Interviewer: The target is the uncharacterized protein Rv0028 from Mycobacterium tuberculosis: TDANPAFDTVHPSGHILVRSCRGGYMHSVSLSEAAMETDAETLAEAILLTADVSCLKALLEVRNEIVAAGHTPSAQVPTTDDLNVAIEKLLAHQLRRRNR

The starting antibody Fv, numbered sequentially along each chain, is: VH: QVQLVESGGGVVRPGRSLRLSCAASGFTFSDFGMNWVRQAPGKGLEWVAYISNDGSSKYYRDSVKGRFTISRDDSKNTLYLQMNSLRTEDTAVYYCARLGEIDNIVIHNIDESNVWGLGTTVTVSS VL: DIVMTQSPLSLSVTPGEPASISCRSSQSLDDPDGNINLDWYLQKPGHSPQLLIYLVSFRASGVPDRFSGSGSGTEYTLKISRVEAEDVGVYYCMQNDEFPITFGQGTKLEIK

A model of the two together, with the target as the first chain:
């Protein structure tokens, strides 16, 4: 059994990884050198979008466990639709490099 | 729980054919492009072929082009490699593999995006 | 085709010591979208390859932090800060930037 399962999401640029733990807590953010060349506002937006997807993946595992146990998840537990919306936002995002 | 299991290997003479199968389970097979990768005895890894998730794109290494055909049957969660006109240099362990693509890592966890089977052995000898 | 060249091809390391494996591509792996599809695999004796590092520097789930990857352009490096007995096997770099997908020749790591 895995001692600490991970719920990873990589920004479409390939330069940002957010890893979440079971329960939706952020474990880590990893950035490539290319990500450090991006302006702070664009980078922050990219991290947040990536983190939203990572967290939602982790919370959907909780949803799956509730359903597998024969219960109906409460309205506060995210759905597959919530994850799909977050994924669409992330896939549309581009990490711009600084223009000089 | 994510699993790829290859079958169909064997010992054949040059010029003959074999069909490899790869049974997938534990994931939505139709979401992923799939690969065959081979490893000759005592040698390194060598990519053989790729098929896209919807089957619309197929790519082959030059040395097998025209002889091997990759295909998939999503209703059976199965990947295939039809190997015709086999040569001694085709002798290898053949792995079925998902090799991660950036979009797959966004949608799925890396454990689901990069998966290898256990391999099936093909020996071509006279 | 993109040729991937690893060095060294064989490495014998005392446990607890660092190790470094390089991988050179015959052309730049930087694609127009800015990502670099360069992965590292470990094949332990008798096993299928397992992913260690993807997209140059990201560790796969469950991979210890003593493994790290770096590089850009045509030069890439896998480092192990403290080699352990379980690290024995053959290490491959792989590019998935363009077809045909290609691997380095492999680097066999052994414990002294």
């Amino acid at each position: 059994t895995d001692a600490n399962p991970a719920f990873d999401t990589v920004h479409p640029s390939g330069h940002i990884l957010v890893r979440s733990c079971r329960g939706g807590y952020m474990h880590s953010v990893s950035l490539s050198e290319a990500a450090m060349e991006t302006d702070a506002e664009t980078l922050a937006e990219a991290i947040l979008l990536t983190a939203d997807v990572s967290c939602l993946k982790a919370l959907l595992e909780v949803r799956n466990e509730i359903v597998a146990a024969g219960h109906t998840p409460s309205a506060q537990v995210p759905t597959t639709d919530d994850l799909n919306v977050a994924i669409e936002k992330l896939l549309a995002h581009q990490l711009r490099r600084r223009n000089r | 729980q994510v699993q790829l299991v290859e079958s169909g290997g064997g010992v054949v003479r040059p010029g003959r054919s074999l069909r490899l199968s790869c049974a997938a389970s534990g994931f939505t097979f139709s979401d992923f492009g799939m690969n065959w990768v081979r490893q000759a005895p005592g040698k390194g890894l060598e990519w053989v072929a790729y098929i896209s998730n919807d089957g619309s794109s197929k790519y082959y290494r030059d040395s097998v082009k025209g002889r091997f055909t990759i295909s998939r049957d999503d209703s059976k969660n199965t990947l295939y490699l039809q190997m015709n006109s086999l040569r001694t240099e085709d002798t290898a362990v053949y792995y079925c593999a998902r090799l991660g693509e950036i979009d797959n890592i966004v949608i799925h966890n890396i454990d689901e995006s990069n998966v290898w089977g256990l391999g099936t052995t093909v020996t071509v000898s006279s | 085709d993109i040729v991937m060249t690893q060095s060294p091809l064989s490495l014998s390391v005392t446990p607890g010591e660092p190790a470094s494996i390089s991988c050179r591509s015959s052309q730049s792996l930087d694609d127009p979208d800015g990502n670099i599809n360069l992965d590292w695999y470990l094949q332990k004796p008798g096993h299928s390859p397992q992913l260690l590092i993807y997209l140059v520097s990201f560790r796969a789930s469950g991979v210890p932090d003593r493994f790290s990857g770096s590089g850009s352009g045509t030069e890439y490096t896998l480092k192990i800060s403290r080699v352990e007995a379980e690290d024995v096997g053959v290490y491959y770099c792989m590019q998935n930037d363009e077809f045909p997908i290609t691997f380095g020749q492999g680097t066999k790591l052994e414990i002294k």

Designer: Every structure, gain, loss and neutral result here is computed, not measured.

Interviewer: With H: and L: marking the antibody's heavy and light chains, and target residues unprefixed, what does H:I102→Q do?

Designer: This CDR-H3 isoleucine rests against P12. The mutant is strongly disfavored by the calculation. Its placement is uncertain, but a polar amide probably suits the proline ring poorly.

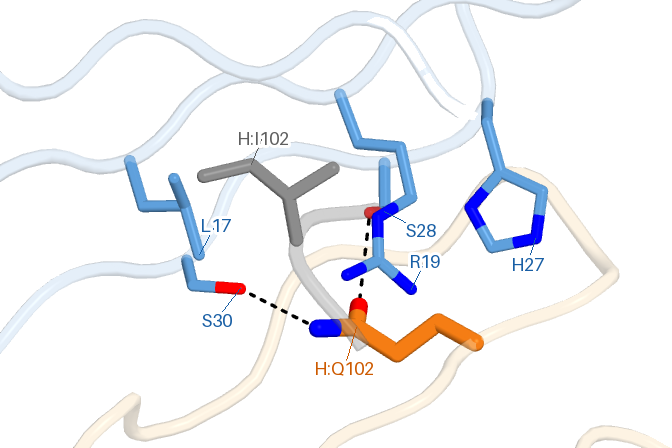
H:I102→Q near target L17, R19 and S30, old binder overlaid on the new pose, with the old side chain gray, the new orange and target residues blue. Dashes in these pictures mark polar contacts in a single prediction; the text counts only contacts that most of the models share.

Interviewer: And H:H108→G?

Designer: The histidine has a backbone hydrogen bond to K57. The substitution is predicted to impair binding. That bond survives, but L:F58 loses G14, H15 and I16. Despite new salt bridges elsewhere, glycine's flexibility may unsettle the fit.

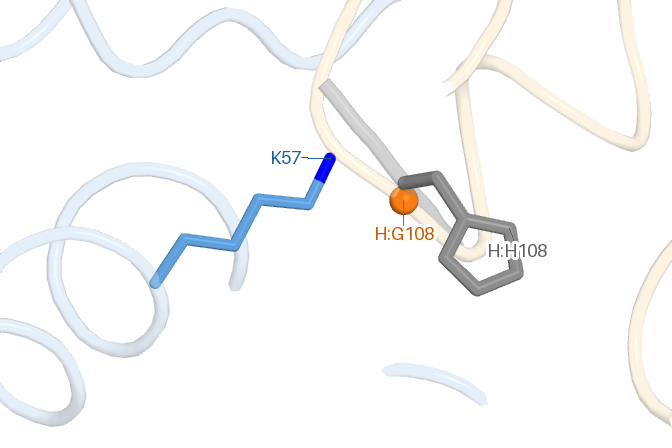
H:H108→G beside target K57.

Interviewer: What about H:I105→L with H:I107→R?

Designer: H:I105 contacts V10 and has a backbone bond to K57; H:I107 grazes K57 and I87. The pair is predicted to be tolerated, without gain, so the reference stays. Leucine keeps those contacts, and arginine meets I87 and forms a salt bridge with E88. L:F58 loses V10, perhaps offsetting this.

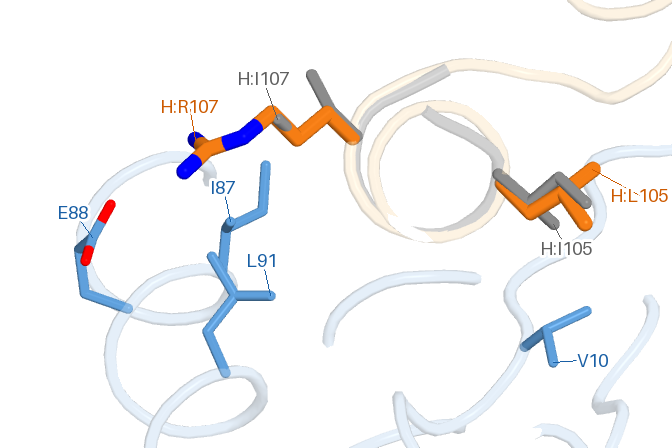
H:I105→L and H:I107→R with target V10, I87, E88 and L91.

Interviewer: How do L:P32→D and L:G34→D fare in CDR-L1?

Designer: The proline has no lasting contact, while the glycine's backbone bonds to H15. The calculation finds little difference. L:D34 only brushes S13 and H15, and L:D32 stays free. Neighboring L:D33 pairs with R97, possibly balancing contacts lost elsewhere.

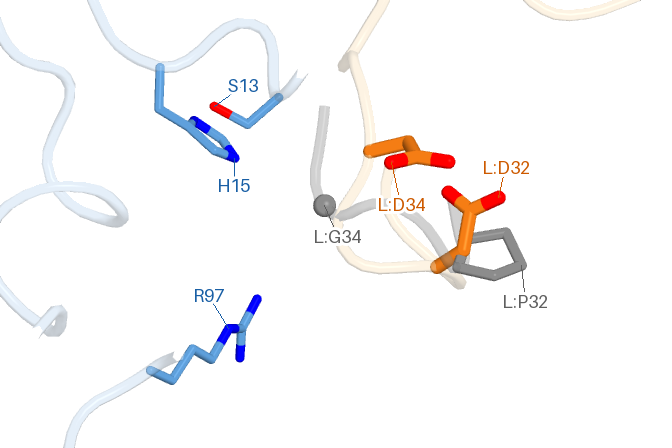
L:P32→D and L:G34→D with target S13, H15 and R97.

Interviewer: And H:N109→I with L:L55→D?

Designer: The asparagine lies against F7, the leucine against V10. This mutant is predicted to be severely damaging. No reliable pose emerges. Burying a charge against V10 could be costly, though either substitution may be responsible.

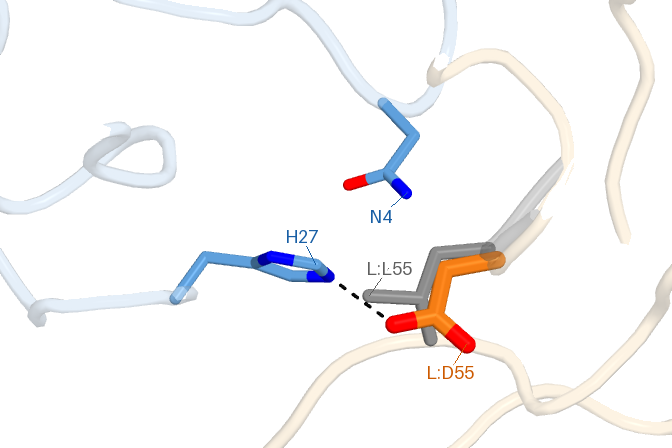
L:L55→D near target N4 and H27, old binder overlaid on the new pose.

Interviewer: What happens with H:D103→Y, H:I105→Y and H:V106→L?

Designer: The aspartate has no steady partner; the isoleucine touches V10, the valine L91, and both bond to K57. The mutant slightly underperforms in silico. Yet H:Y103 reaches L91, H:Y105 pairs backbones with V10, and H:L106 nestles among P12, I87, L90 and L91. These richer contacts don't explain the dip.

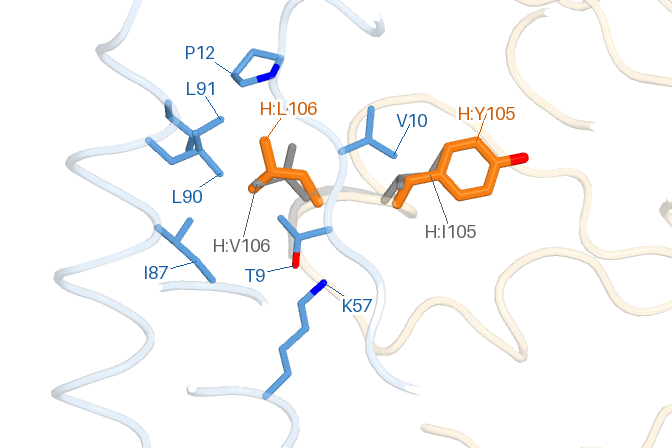
H:I105→Y and H:V106→L with target V10, P12, I87, L90 and L91.

Interviewer: Consider H:I102→L, H:H108→E and L:Y54→L.

Designer: The originals engage P12, K57 and V10, respectively. The combination is heavily disfavored by the calculation. It cannot be placed reliably, so disturbed packing around P12 and V10 is only a guess.

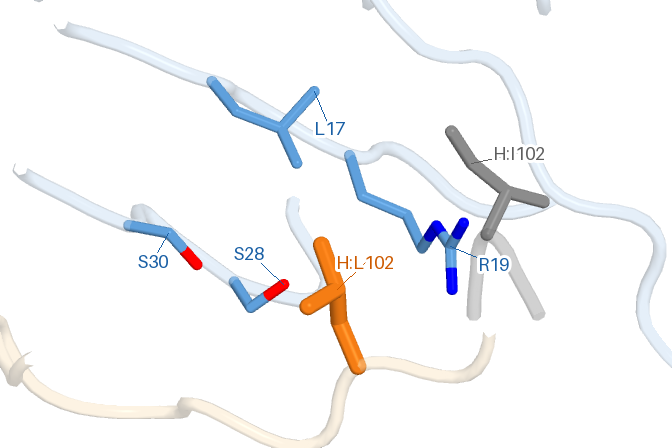
H:I102→L near target L17, R19 and S30, old binder overlaid on the new pose.

Interviewer: What if H:I102→L comes with L:D97→E?

Designer: The isoleucine sits on P12; the aspartate has no regular contact. This is predicted to impair binding. Neither replacement holds on to the target, and the K57 bonds from H:I105 and H:H108 disappear. Isoleucine's shape may matter, although this mutant doesn't isolate it.

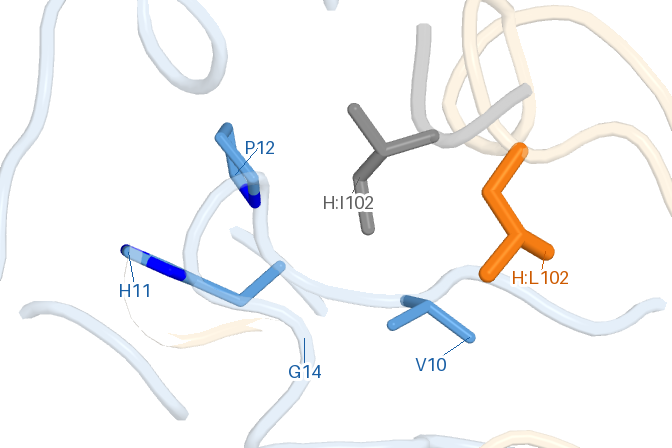
H:I102→L with target V10, H11, P12 and G14.

Interviewer: How about H:I105→L, H:S113→T and L:A60→K?

Designer: The isoleucine engages V10 and K57, the serine nothing consistently, and the alanine skims R19. The mutant underperforms in silico, with an uncertain pose. Lysine might be repelled by R19, but that is conjecture.

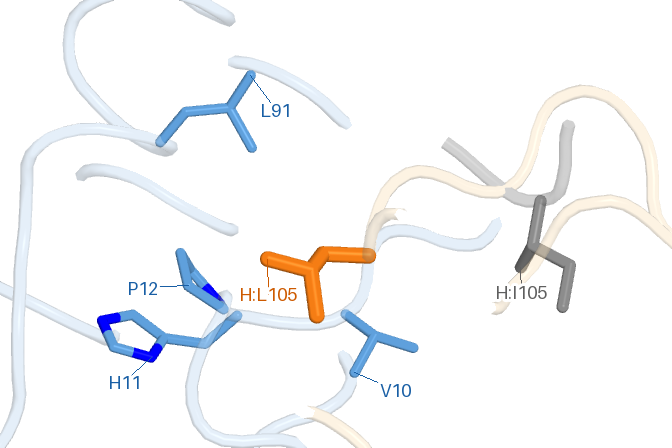
H:I105→L near target V10, P12 and L91, old binder overlaid on the new pose.

Interviewer: And H:I107→R, L:N35→A and L:D97→T?

Designer: The isoleucine grazes K57 and I87, the asparagine pairs backbones with S13, and the aspartate lacks a partner. This mutant is predicted to improve binding and becomes the reference. Arginine bridges to E88 and leans on L91, alanine preserves the S13 bond, and threonine stays unengaged. Arginine plausibly suits a helix offering both acidic and nonpolar groups, but the credit cannot be divided.

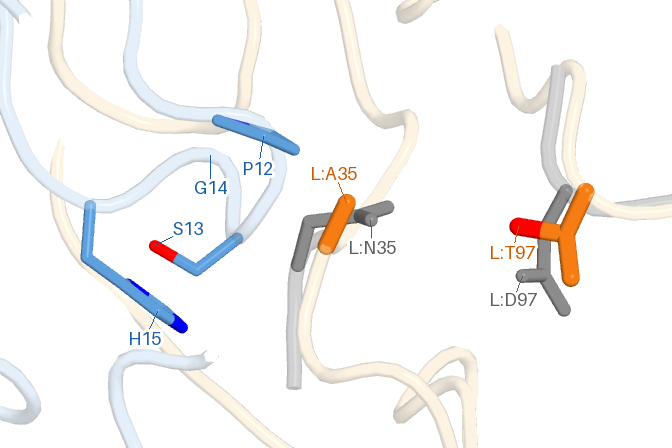
L:N35→A and L:D97→T with target P12, S13, G14 and H15.

Interviewer: What does H:I105→L do alone?

Designer: In this reference, isoleucine rests on V10. Leucine is favored by the calculation and is carried forward. It touches the same residue, so contacts don't explain the gain. Its branching may fit better here, though earlier combinations containing it show no benefit.

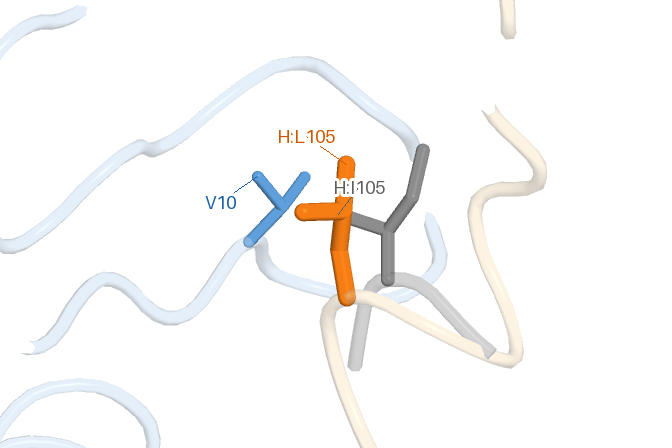
H:I105→L beside target V10.

Interviewer: What about H:D103→L, L:G34→D and L:N37→L?

Designer: The aspartate skims L91, the glycine bonds to H15, and the asparagine makes no lasting contact. The set is predicted to be tolerated, leaving the reference unchanged. L:D34 trades the H15 bond for contact with S13 and a salt bridge to R98, while neither leucine adds packing.

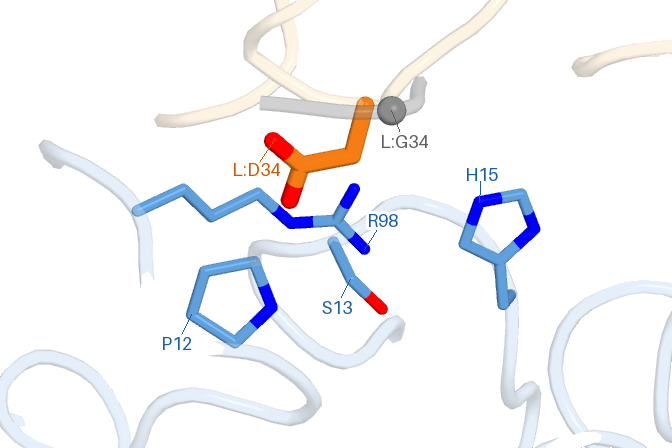
L:G34→D with target P12, S13, H15 and R98.

Interviewer: And just L:G34→D with L:N37→L?

Designer: Again, glycine starts bonded to H15 and asparagine is unengaged. The pair outperforms the reference in silico and replaces it. L:D34 merely brushes S13 and L:L37 has no steady partner, so the benefit may lie in loop shape. Comparison with the previous mutant suggests H:D103→L cancels it.

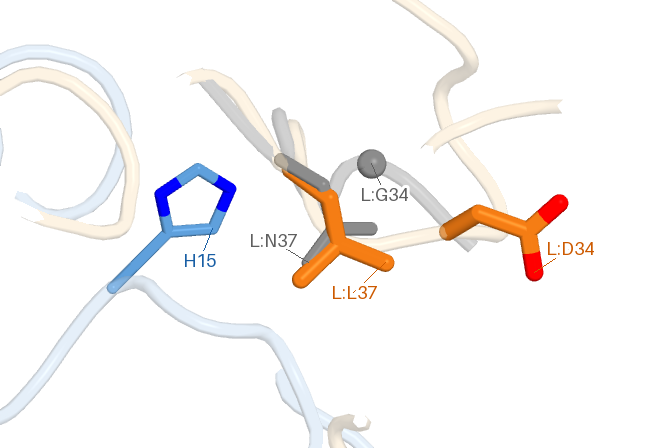
L:G34→D and L:N37→L with target H15.

Interviewer: How do H:N109→W, L:S57→N and L:S61→E fare?

Designer: H:N109 touches F7 and hydrogen-bonds to the D8 backbone; the serines graze S32 and R19, respectively. The mutant is predicted to be very damaging. Tryptophan reaches F7, K57 and L60 but forfeits the D8 bond, L:N57 skims L31 and S32, and L:E61 approaches the similarly charged D2. L:R59 also releases R19. Lost bonds and repulsion could both contribute.

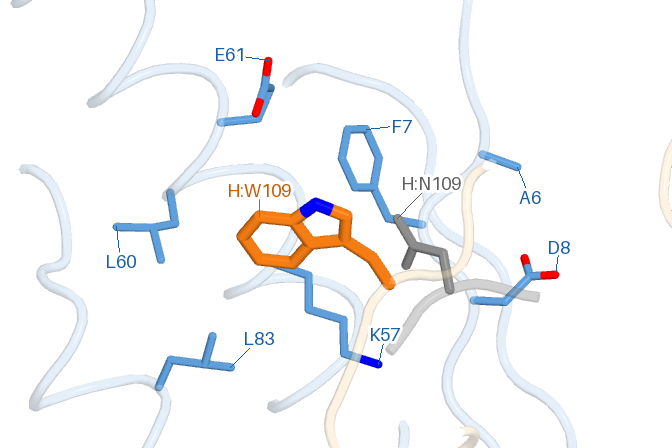
H:N109→W with target F7, D8, K57 and L60.

Interviewer: What about H:N109→V by itself?

Designer: This replaces the same partner of F7 and D8, and is disfavored by the calculation. Valine contacts F7 and K57, but the D8 bond goes, and H:R107 loses I87 and E88. Nonpolar packing apparently cannot stand in for the amide.

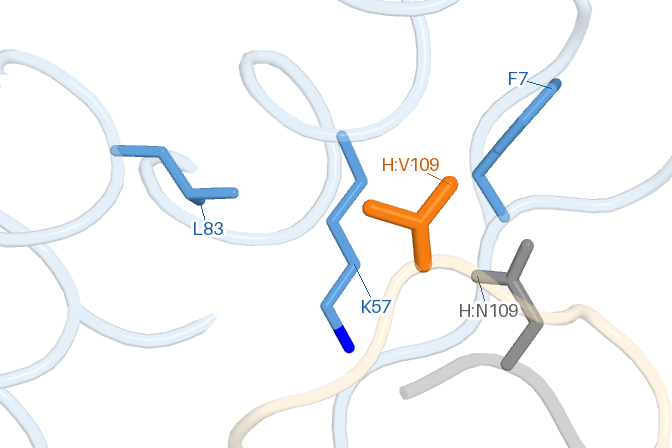
H:N109→V near target F7, K57 and L83, old binder overlaid on the new pose.

Interviewer: And H:D103→Y, H:I110→Y and L:A60→R?

Designer: The originals lightly touch L91, D8 and R19, respectively. The mutant underperforms in silico. H:Y103 settles against L91, while the other replacements remain peripheral. H:N109 loses its D8 bond and H:D111 nears that same acidic residue, which may outweigh the added packing.

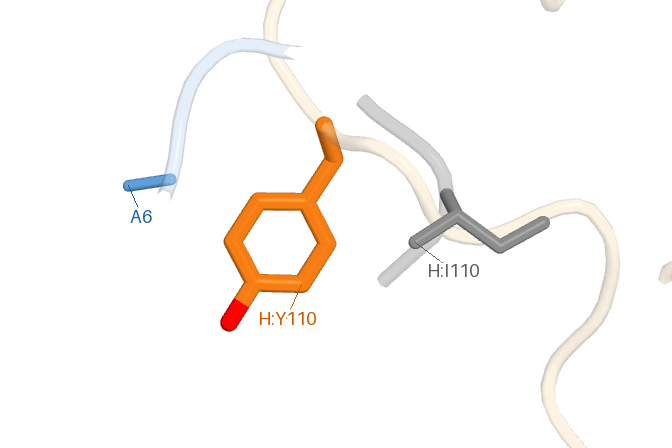
H:I110→Y near target A6, old binder overlaid on the new pose.

Interviewer: Which design ranks highest overall?

Designer: The one carrying H:I105→L, H:I107→R, L:G34→D, L:N35→A, L:N37→L and L:D97→T. It far outperforms the start in silico, with a confidently modelled interface: VH: QVQLVESGGGVVRPGRSLRLSCAASGFTFSDFGMNWVRQAPGKGLEWVAYISNDGSSKYYRDSVKGRFTISRDDSKNTLYLQMNSLRTEDTAVYYCARLGEIDNLVRHNIDESNVWGLGTTVTVSS VL: DIVMTQSPLSLSVTPGEPASISCRSSQSLDDPDDAILLDWYLQKPGHSPQLLIYLVSFRASGVPDRFSGSGSGTEYTLKISRVEAEDVGVYYCMQNTEFPITFGQGTKLEIK

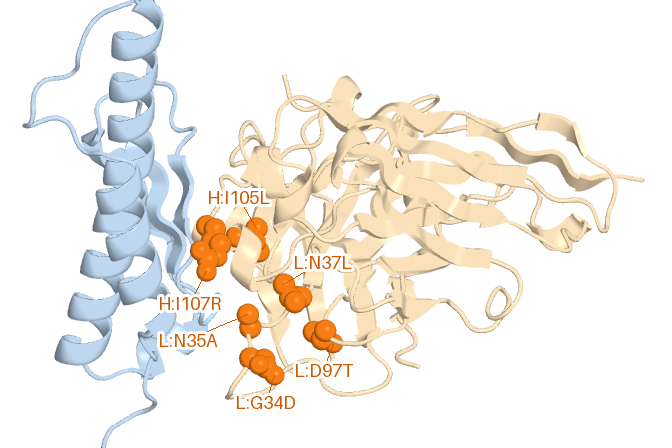
The final complex, target pale blue and binder pale orange, with side chains differing from the start as orange spheres.

Interviewer: What does this target want from a binder?

Designer: The predictions favor an aliphatic core in CDR-H3: H:I102 on P12, H:L105 on V10 with their backbones paired, and H:V106 against P12, L90 and L91 with a backbone bond to K57. Beside it, they favor a long, positive side chain, H:R107, spanning I87 and E88, and a small amide, H:N109, touching F7 while bonding to D8.

The light chain adds nonpolar L:L55 on V10 and G14, aromatic L:F58 across H15, I16, L17 and S30, and a backbone bond from L:R59 to R19, although those last two positions are never varied.

The calculations argue against glutamine at H:102, glycine at H:108 and hydrophobic replacements at H:109. Less certainly, because the substitutions come in groups, they discourage leucine at H:102, charge against V10, and like charges near R19 or D2. Extra bulk and extra contacts alone do not improve predicted binding.